Shaping a minibinder against an Acinetobacter thioredoxin family protein

A tryptophan, with its broad, flat indole ring, is the most distinctive residue of this site on a thioredoxin family protein from Acinetobacter. It lies in a loop just before the Cys-X-X-Cys motif typical of the family. Every structure and outcome here is a computed picture of the interface, not a laboratory measurement.

Target sequence: MSEITVLTLDNFSSAIRGEDHLDEQIAIIFFSASWCQPCKNMKLVFQKAVENMSGSKVNFGIVDIAQSPNLAQQYGIKSVPSIAIFKASELVKVIAGETTFSHLMDEFKQVFNEVR

Starting binder, 82 residues: NPLEYIKEERERLFAKPSLKEKLILAKFMYKNIKGMDGLSEEEKGLVKELEEAIEEEEKEKNGKGIERFKEALKRLAEVSNQ

A model of the two together, with the target as the first chain:
Amino acid sequence: MSEITVLTLDNFSSAIRGEDHLDEQIAIIFFSASWCQPCKNMKLVFQKAVENMSGSKVNFGIVDIAQSPNLAQQYGIKSVPSIAIFKASELVKVIAGETTFSHLMDEFKQVFNEVR
Amino acid sequence: NPLEYIKEERERLFAKPSLKEKLILAKFMYKNIKGMDGLSEEEKGLVKELEEAIEEEEKEKNGKGIERFKEALKRLAEVSNQ
Repeated sequence: MSEITVLTLDNFSSAIRGEDHLDEQIAIIFFSASWCQPCKNMKLVFQKAVENMSGSKVNFGIVDIAQSPNLAQQYGIKSVPSIAIFKASELVKVIAGETTFSHLMDEFKQVFNEVR
Repeated sequence: NPLEYIKEERERLFAKPSLKEKLILAKFMYKNIKGMDGLSEEEKGLVKELEEAIEEEEKEKNGKGIERFKEALKRLAEVSNQ
């Protein structure tokens, strides 16, 4: 739904796989850290984007890389802020760095259109 | 203030079970701190110390680089409050 789930190693796989275990789940994961100043601005942008996708079947998550640094490395995330987009449990795009709401929504639309 | 948070929380942040995790975290922190605007020359010197501590830990793999990194973070936060 429009809720953002806090993700760690314990629940990350389930979030990108989805409840029904079909290979169609989209998950959009924000990698962040509390000490990361650009992450504060990007969190607001991410929250706005999530609100604009209310009712979609997208799983939204946030990873604190201070809590879970190995999880970031496992998926090749080398900086924060970063947004990682998964389709069918596969990483298909990383948006590194601070960006605008408009650019972020354009990137999401591209990912959704590629499924067609 | 990110430096103030780091000052207060650095021991907790680096209470990870492995040197690999500590080093990954150090690299993320270094990249973010290095990219900050308006650093003084003294602060830039401490940022270079952060980089050197990472390089030491990558080479030696004995935890001394991480302790050097934590000390440089502490100094950086103290200088930023002047």

At the start, binder Tyr5, Ile6 and Leu13 on helix 1 gather around target Trp35, as do Leu25, Phe28, Met29 and Asn32 on helix 2. Helix 2 also reaches a target helix bearing Pro69, Asn70 and Gln73, and a target loop running from Ile77 to Val80. Each trial applies one or more swaps to the reference, the best binder so far, and the swaps are kept only if the variant ranks higher.

Trial 1 makes the swap Glu21→Arg, and the variant ranks lower. On helix 2, the glutamate rests against target Pro69 and Asn70 and hydrogen bonds to the latter. Arginine is longer, oppositely charged and a donor instead of an acceptor, so it may suit that spot poorly, but the variant cannot be placed reliably enough to tell.

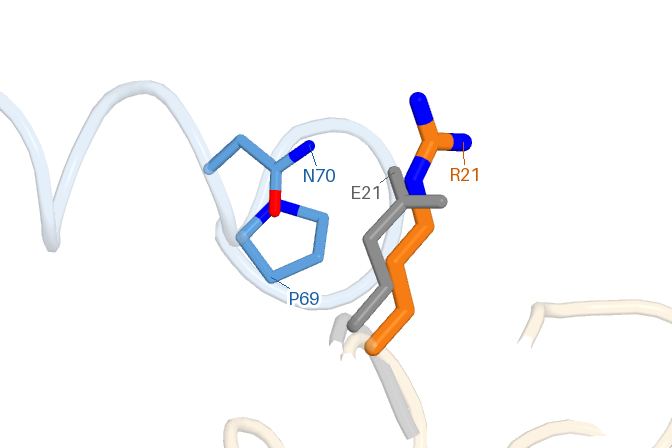
Glu21→Arg beside target Pro69 and Asn70, with the old side chain gray, the new one orange and target residues blue. Each close-up shows one of several predicted models, with close polar atoms joined by dashes; a bond that most other predictions lack is treated as absent in the text.

In trial 2, Tyr5→Glu + Phe28→Ile leaves predicted binding about unchanged. Glu5 gives up the tyrosine's hydrogen bond to target Ser34, stays against Trp35 and forms a salt bridge with target Lys40. The smaller Ile28 keeps target Ile65 and Lys78 through Val80 but no longer reaches Trp35, Ala72 or Ile77. The new charge pair may offset the lost packing. Neither swap is kept.

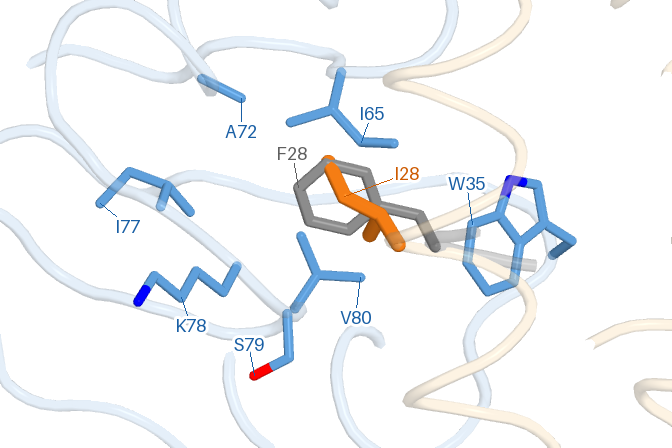
Phe28→Ile among target Trp35, Ile65, Ala72 and Ile77 through Val80.

Trial 3, Tyr5→Phe + Arg10→Met, ranks higher and becomes the reference. Without the hydroxyl, Phe5 cannot hydrogen bond to target Ser34, yet its ring still lies against Ser34 and Trp35, so that bond appears dispensable. Position 10, also on helix 1, has no lasting target contact in either form. The gain cannot be assigned to one swap.

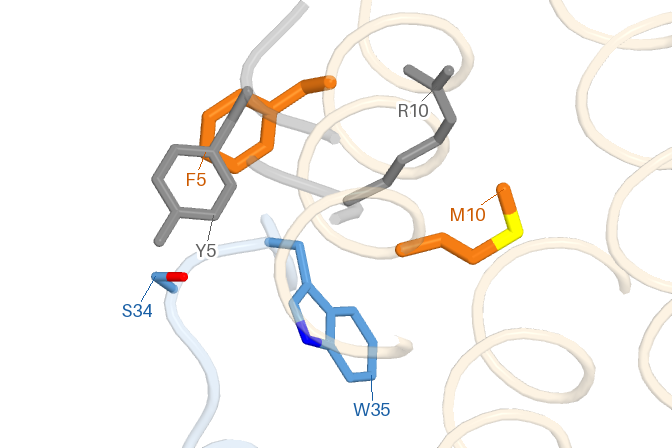
Tyr5→Phe + Arg10→Met, shown with target Ser34 and Trp35.

Pro2→Gln + Ile54→Val, trial 4, is predicted to be tolerated, with no clear gain. At the start of helix 1, where the proline now has no regular partner, glutamine hydrogen bonds to the backbone of target Gln37. Position 54 on helix 3 stays out of the interface. An added hydrogen bond does not guarantee a higher rank, and the reference stands.

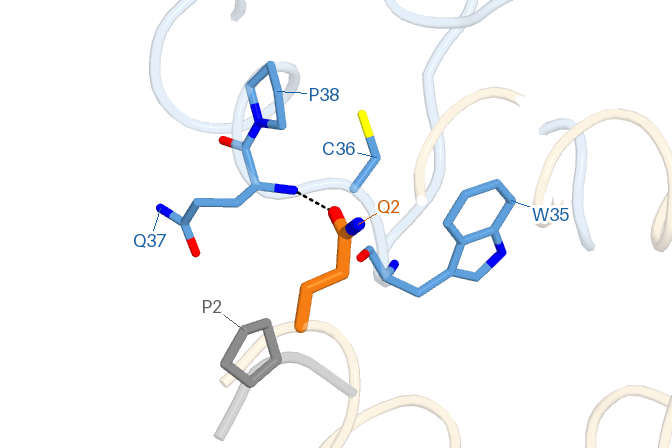
Pro2→Gln near target Trp35, Cys36, Gln37 and Pro38.

With Lys31→Tyr + Asn32→Leu in trial 5, the modelled interaction gets weaker. On helix 2, Lys31 donates a hydrogen bond to the backbone of target Lys78, a residue the tyrosine only grazes. Leu32 keeps the asparagine's contact with target Cys36 but trades Trp35 for Pro38, and binder Phe5, Glu21 and Leu25 lose some packing. This loop-lined edge may prefer side chains that can pair with exposed backbone.

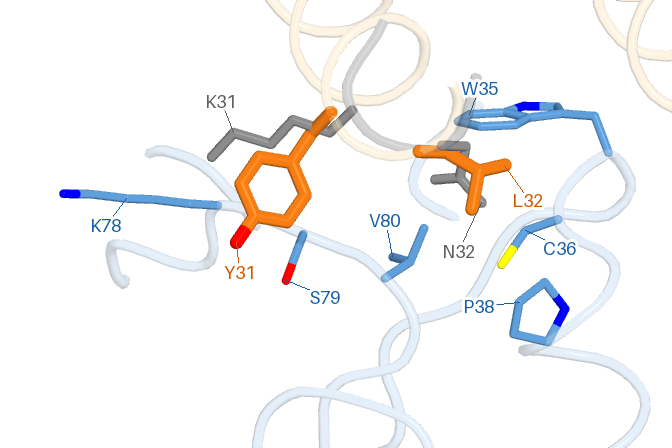
Lys31→Tyr + Asn32→Leu with target Trp35, Cys36, Pro38 and Lys78 through Val80.

Trial 6 introduces Leu73→Met, which is predicted to be advantageous and is carried forward. Neither side chain at this helix 4 position keeps contact with the target, and binder Asn32 stops packing against target Trp35. The contacts do not explain the gain.

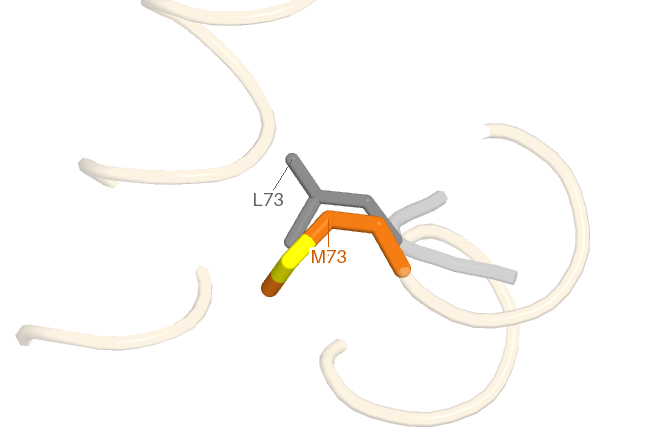
Leu73→Met in the binder, with no target residue near enough to draw.

Trial 7, Glu9→Tyr + Ile24→Met, ranks far lower. In the reference, Glu9 on helix 1 hydrogen bonds to target Ser34 and leans on Trp35, while Ile24 on helix 2 fits against target Pro69, Asn70 and Gln73. The variant has no trustworthy placement. Exchanging a carboxylate for a bulky ring, or a compact branched side chain for a long flexible one, could each be responsible.

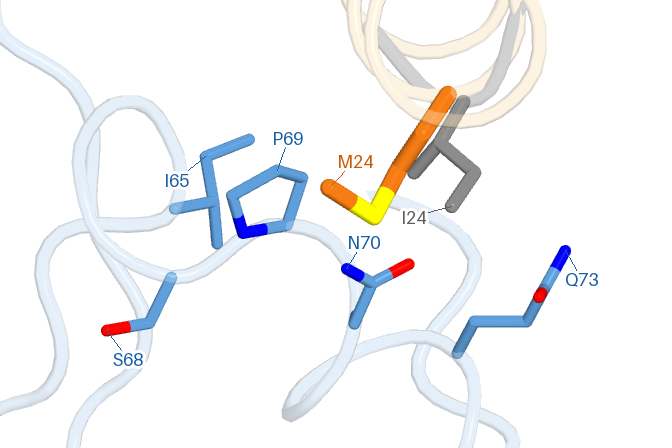
Ile24→Met with target Ile65, Ser68, Pro69, Asn70 and Gln73.

For Glu9→Asn + Leu25→Arg, trial 8, predicted binding is greatly reduced. Binder Leu25 spans target Trp35 and Pro69, a nonpolar setting where a charge would probably be costly to bury. Asparagine, being shorter than Glu9, might also miss target Ser34. Both ideas are inferences, since the variant's position on the target is uncertain.

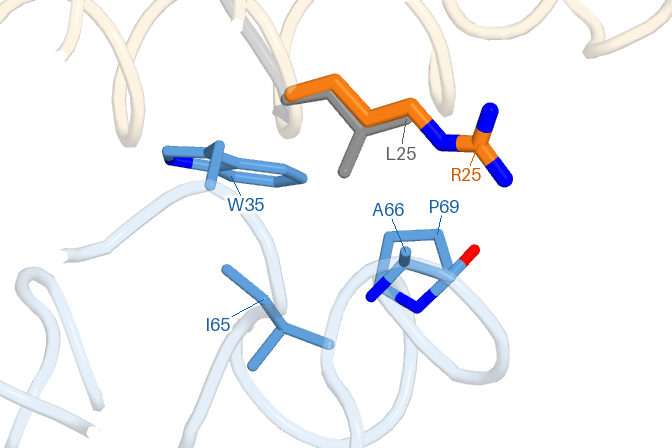
Leu25→Arg among target Trp35, Ile65, Ala66 and Pro69.

Trial 9 makes Pro2→Gln alone, and predicted binding is improved, so Gln2 joins the reference. It merely brushes target Gln37, where proline had no lasting contact, and binder Phe28 gains packing against target Trp35. A small adjustment in how the binder sits may be the cause. Trial 4 included Val54 and lacked Met73, so the value of this swap seems to depend on the rest of the binder.

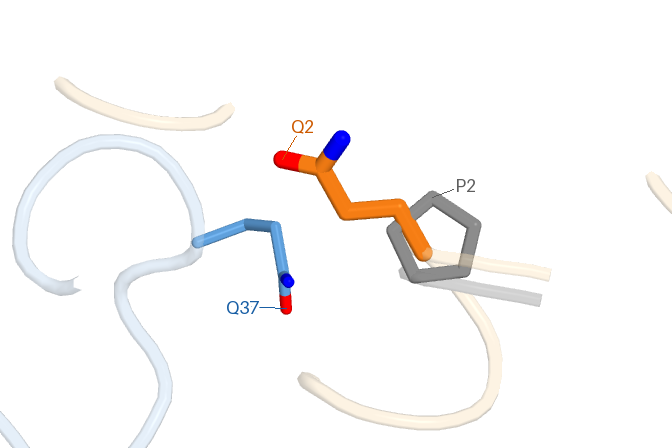
Pro2→Gln beside target Gln37.

In trial 10, Glu21→Phe + Phe28→Tyr is predicted to be damaging. Phe21 still touches target Pro69 but cannot hydrogen bond to Asn70, which binder Ile24 also leaves. Tyr28 gains a hydrogen bond to the backbone of target Ile77 while losing Ala72 and Val80. The new bond apparently fails to repay these losses, though either swap could dominate.

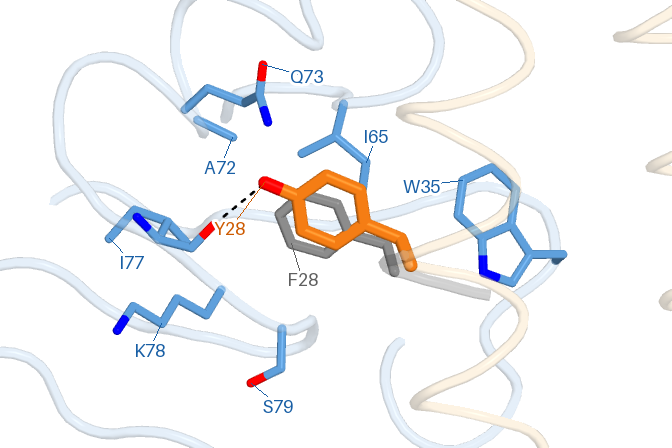
Phe28→Tyr among target Trp35, Ile65, Ala72, Gln73 and Ile77 through Ser79.

Leu25→Phe, trial 11, makes the modelled interaction much weaker. The leucine touches target Trp35 and Pro69, whereas the ring lies against Ala66 and Pro69. Binder Glu9 loses its hydrogen bond to target Ser34, Leu13 its packing on Trp35, and Asn32 its hydrogen bond to Trp35. Hydrophobic character is evidently not enough here: the larger, stiffer side chain probably disturbs the fit around the tryptophan.

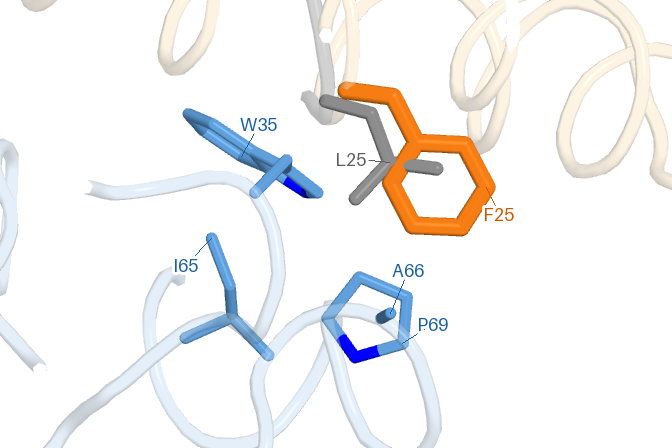
Leu25→Phe with target Trp35, Ile65, Ala66 and Pro69.

Trial 12, Leu13→Met, ranks lower. Methionine meets the same target residues from helix 1, Trp35 and Ala66, but Trp35 loses its packing with binder Leu25 and its hydrogen bond with binder Asn32. Leucine's branched shape may help hold the indole where these other residues can reach it.

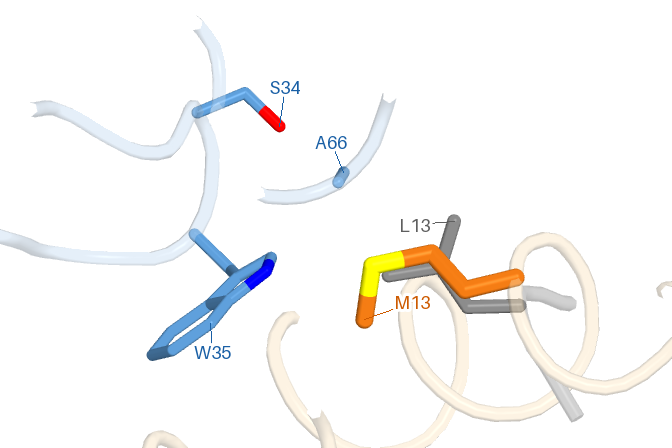
Leu13→Met near target Ser34, Trp35 and Ala66.

Trial 13 combines Gln2→Thr + Ile24→Tyr, and predicted binding is sharply reduced. No dependable arrangement of the complex emerges. Since Gln2 only skims target Gln37 while Ile24 sits against Pro69, Asn70 and Gln73, crowding by the tyrosine is a plausible cause, although the pair does not isolate it.

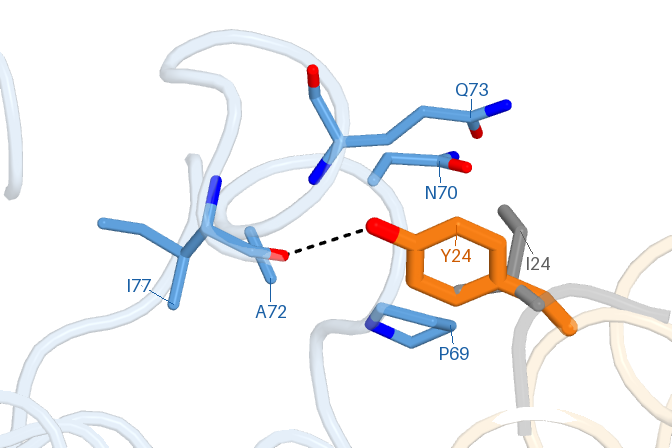
Ile24→Tyr with target Pro69, Asn70, Ala72, Gln73 and Ile77.

Phe5→Tyr + Ile24→Ser, in trial 14, ranks far lower. Its placement is too uncertain to read contacts from. Tyrosine at position 5 lay against target Trp35 in the starting binder, as phenylalanine does now, so suspicion falls more on Ser24. A small polar side chain would cover little of the target helix that isoleucine rests on.

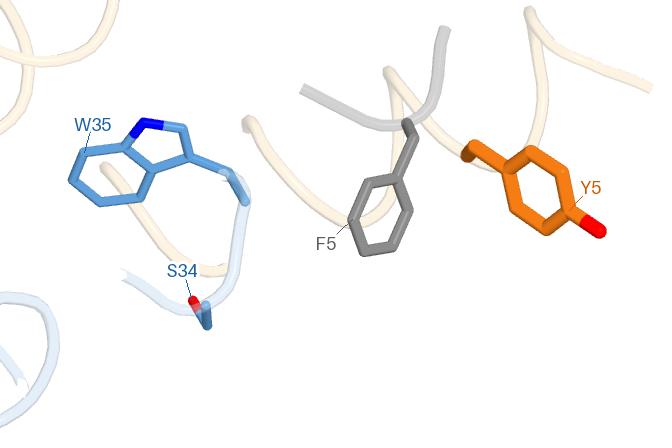
Phe5→Tyr beside target Ser34 and Trp35.

In trial 15, Ile6→Leu weakens the modelled interaction. Both isomers touch target Trp35 from helix 1, so the contacts offer no explanation. The position of the branch may matter to the fine fit.

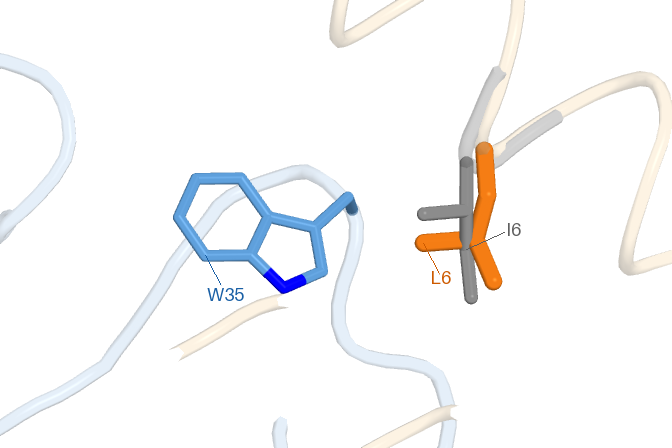
Ile6→Leu beside target Trp35.

Trial 16, Gln2→Leu + Glu9→Ser, is predicted to be severely damaging. Leu2 loses the light touch on target Gln37, and Ser9 stays against Trp35 without hydrogen bonding to Ser34. Binder Glu8 now meets Trp35, and binder Arg12 touches target Ala66 and forms a salt bridge with Asp64. Meanwhile binder Leu13 leaves Trp35 and Ala66, and Glu21 loses its bond to target Asn70. This suggests that helix 1 has shifted into a poorer fit despite its new contacts.

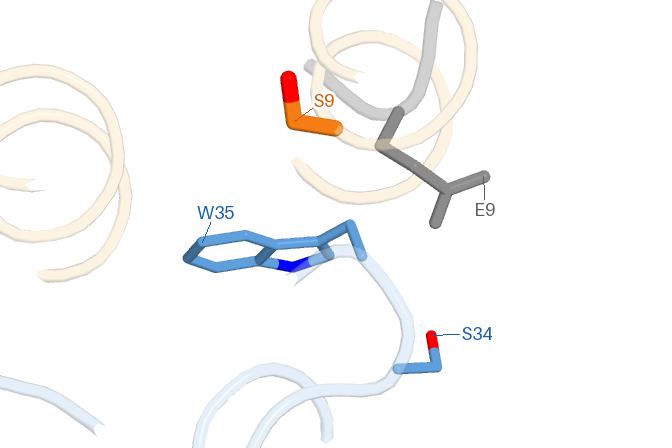
Glu9→Ser with target Ser34 and Trp35.

With Pro17→Ser + Glu56→Lys in trial 17, the modelled interaction gets stronger, and both swaps enter the reference. Position 17 lies in the loop between binder helices 1 and 2, and position 56 on helix 3. Neither engages the target consistently, before or after. Altered loop flexibility or surface charge might contribute, but the contacts leave the gain unexplained.

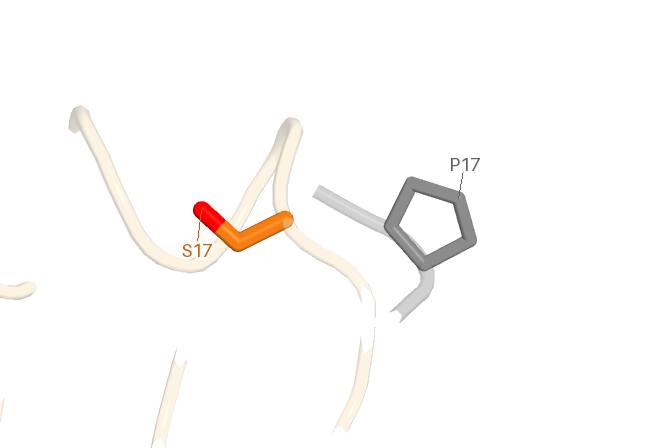
Pro17→Ser in the binder, with no target residue close enough to show.

Trial 18, Glu9→Leu + Phe28→Met, ranks far lower. Leu9 still lies against target Trp35 but has no group to bond with Ser34. Met28 retains only target Ile65 and Lys78 from the broad patch under the ring. Binder Gln2 gains a hydrogen bond to the Trp35 backbone and Asn32 gains packing on Trp35, apparently too little to compensate. Trial 2 tolerated a smaller residue at position 28, albeit with a different partner swap, so losing Glu9 may be an important part of the cost.

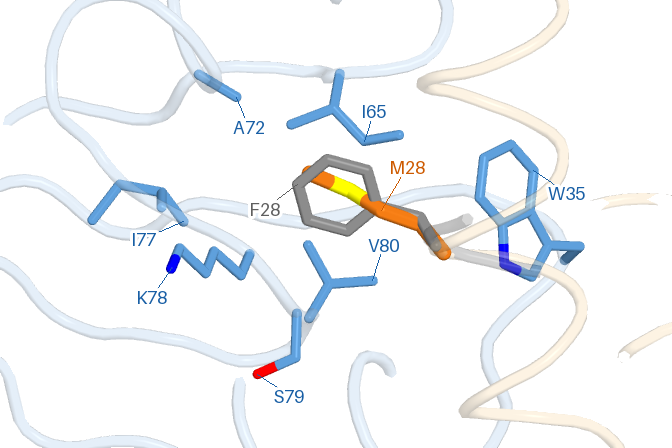
Phe28→Met among target Trp35, Ile65, Ala72 and Ile77 through Val80.

Ile24→Pro, trial 19, reduces predicted binding. Proline keeps target Pro69 and Gln73 but loses Asn70. The hydrogen bonds from binder Glu21 to target Asn70 and from binder Lys31 to the target Lys78 backbone also disappear. Proline lacks the amide hydrogen that a helix uses, so a distortion of helix 2 could explain losses on both sides of the swap.

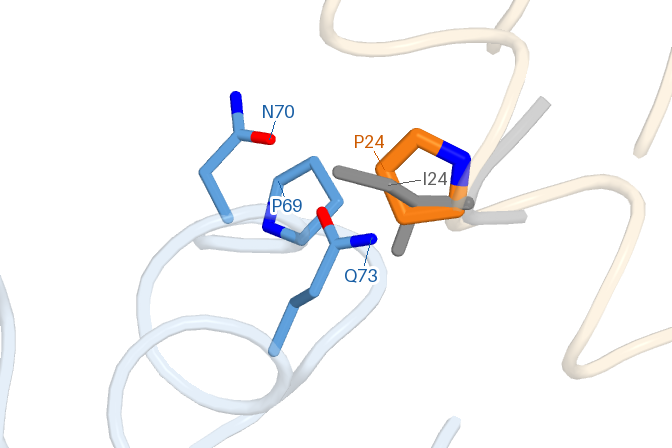
Ile24→Pro with target Pro69, Asn70 and Gln73.

The best design overall is the reference from trial 17, carrying Pro2→Gln + Tyr5→Phe + Arg10→Met + Pro17→Ser + Glu56→Lys + Leu73→Met. It ranks far higher than the start, and its interface is predicted with confidence.

Final sequence: NQLEFIKEEMERLFAKSSLKEKLILAKFMYKNIKGMDGLSEEEKGLVKELEEAIEKEEKEKNGKGIERFKEAMKRLAEVSNQ

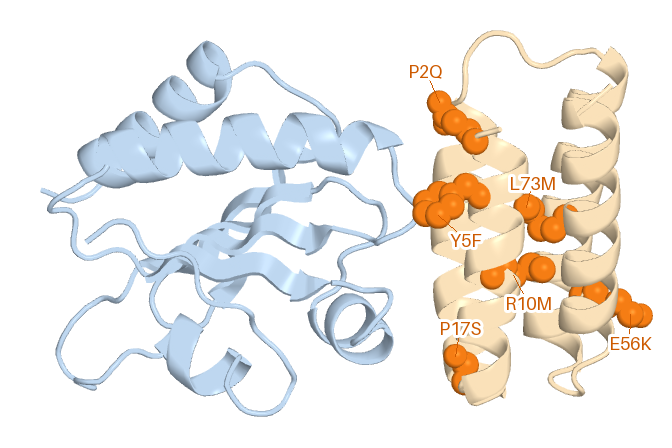
The whole final complex, with the target pale blue, the binder pale orange and side chains that differ from the start as orange spheres.

The predictions favor a binder that surrounds target Trp35 with closely fitted nonpolar side chains: Phe5, Ile6, Leu13, Leu25, Phe28 and Met29. Shape appears to matter, since even hydrophobic replacements rank lower at positions 6 and 13, and far lower at 25. Phe28 also spans target Ile65, Ala72 and the Ile77 to Val80 loop, while the branched Ile24 covers target Pro69, Asn70 and Gln73.

Around this core, the favored design places polar partners: binder Glu9 for target Ser34, Glu21 for Asn70, Lys31 for the Lys78 backbone, and Asn32 for Trp35 and the Val80 backbone, with Gln2 resting against Gln37. The predictions argue against arginine at binder position 21, proline at 24 and phenylalanine at 25. Paired swaps also caution, less directly, against replacing Glu9, changing the size of Ile24, putting a charge at 25 or making positions 31 and 32 more hydrophobic. The predicted gains come with swaps at the rim or away from the interface that leave the core's chemistry intact.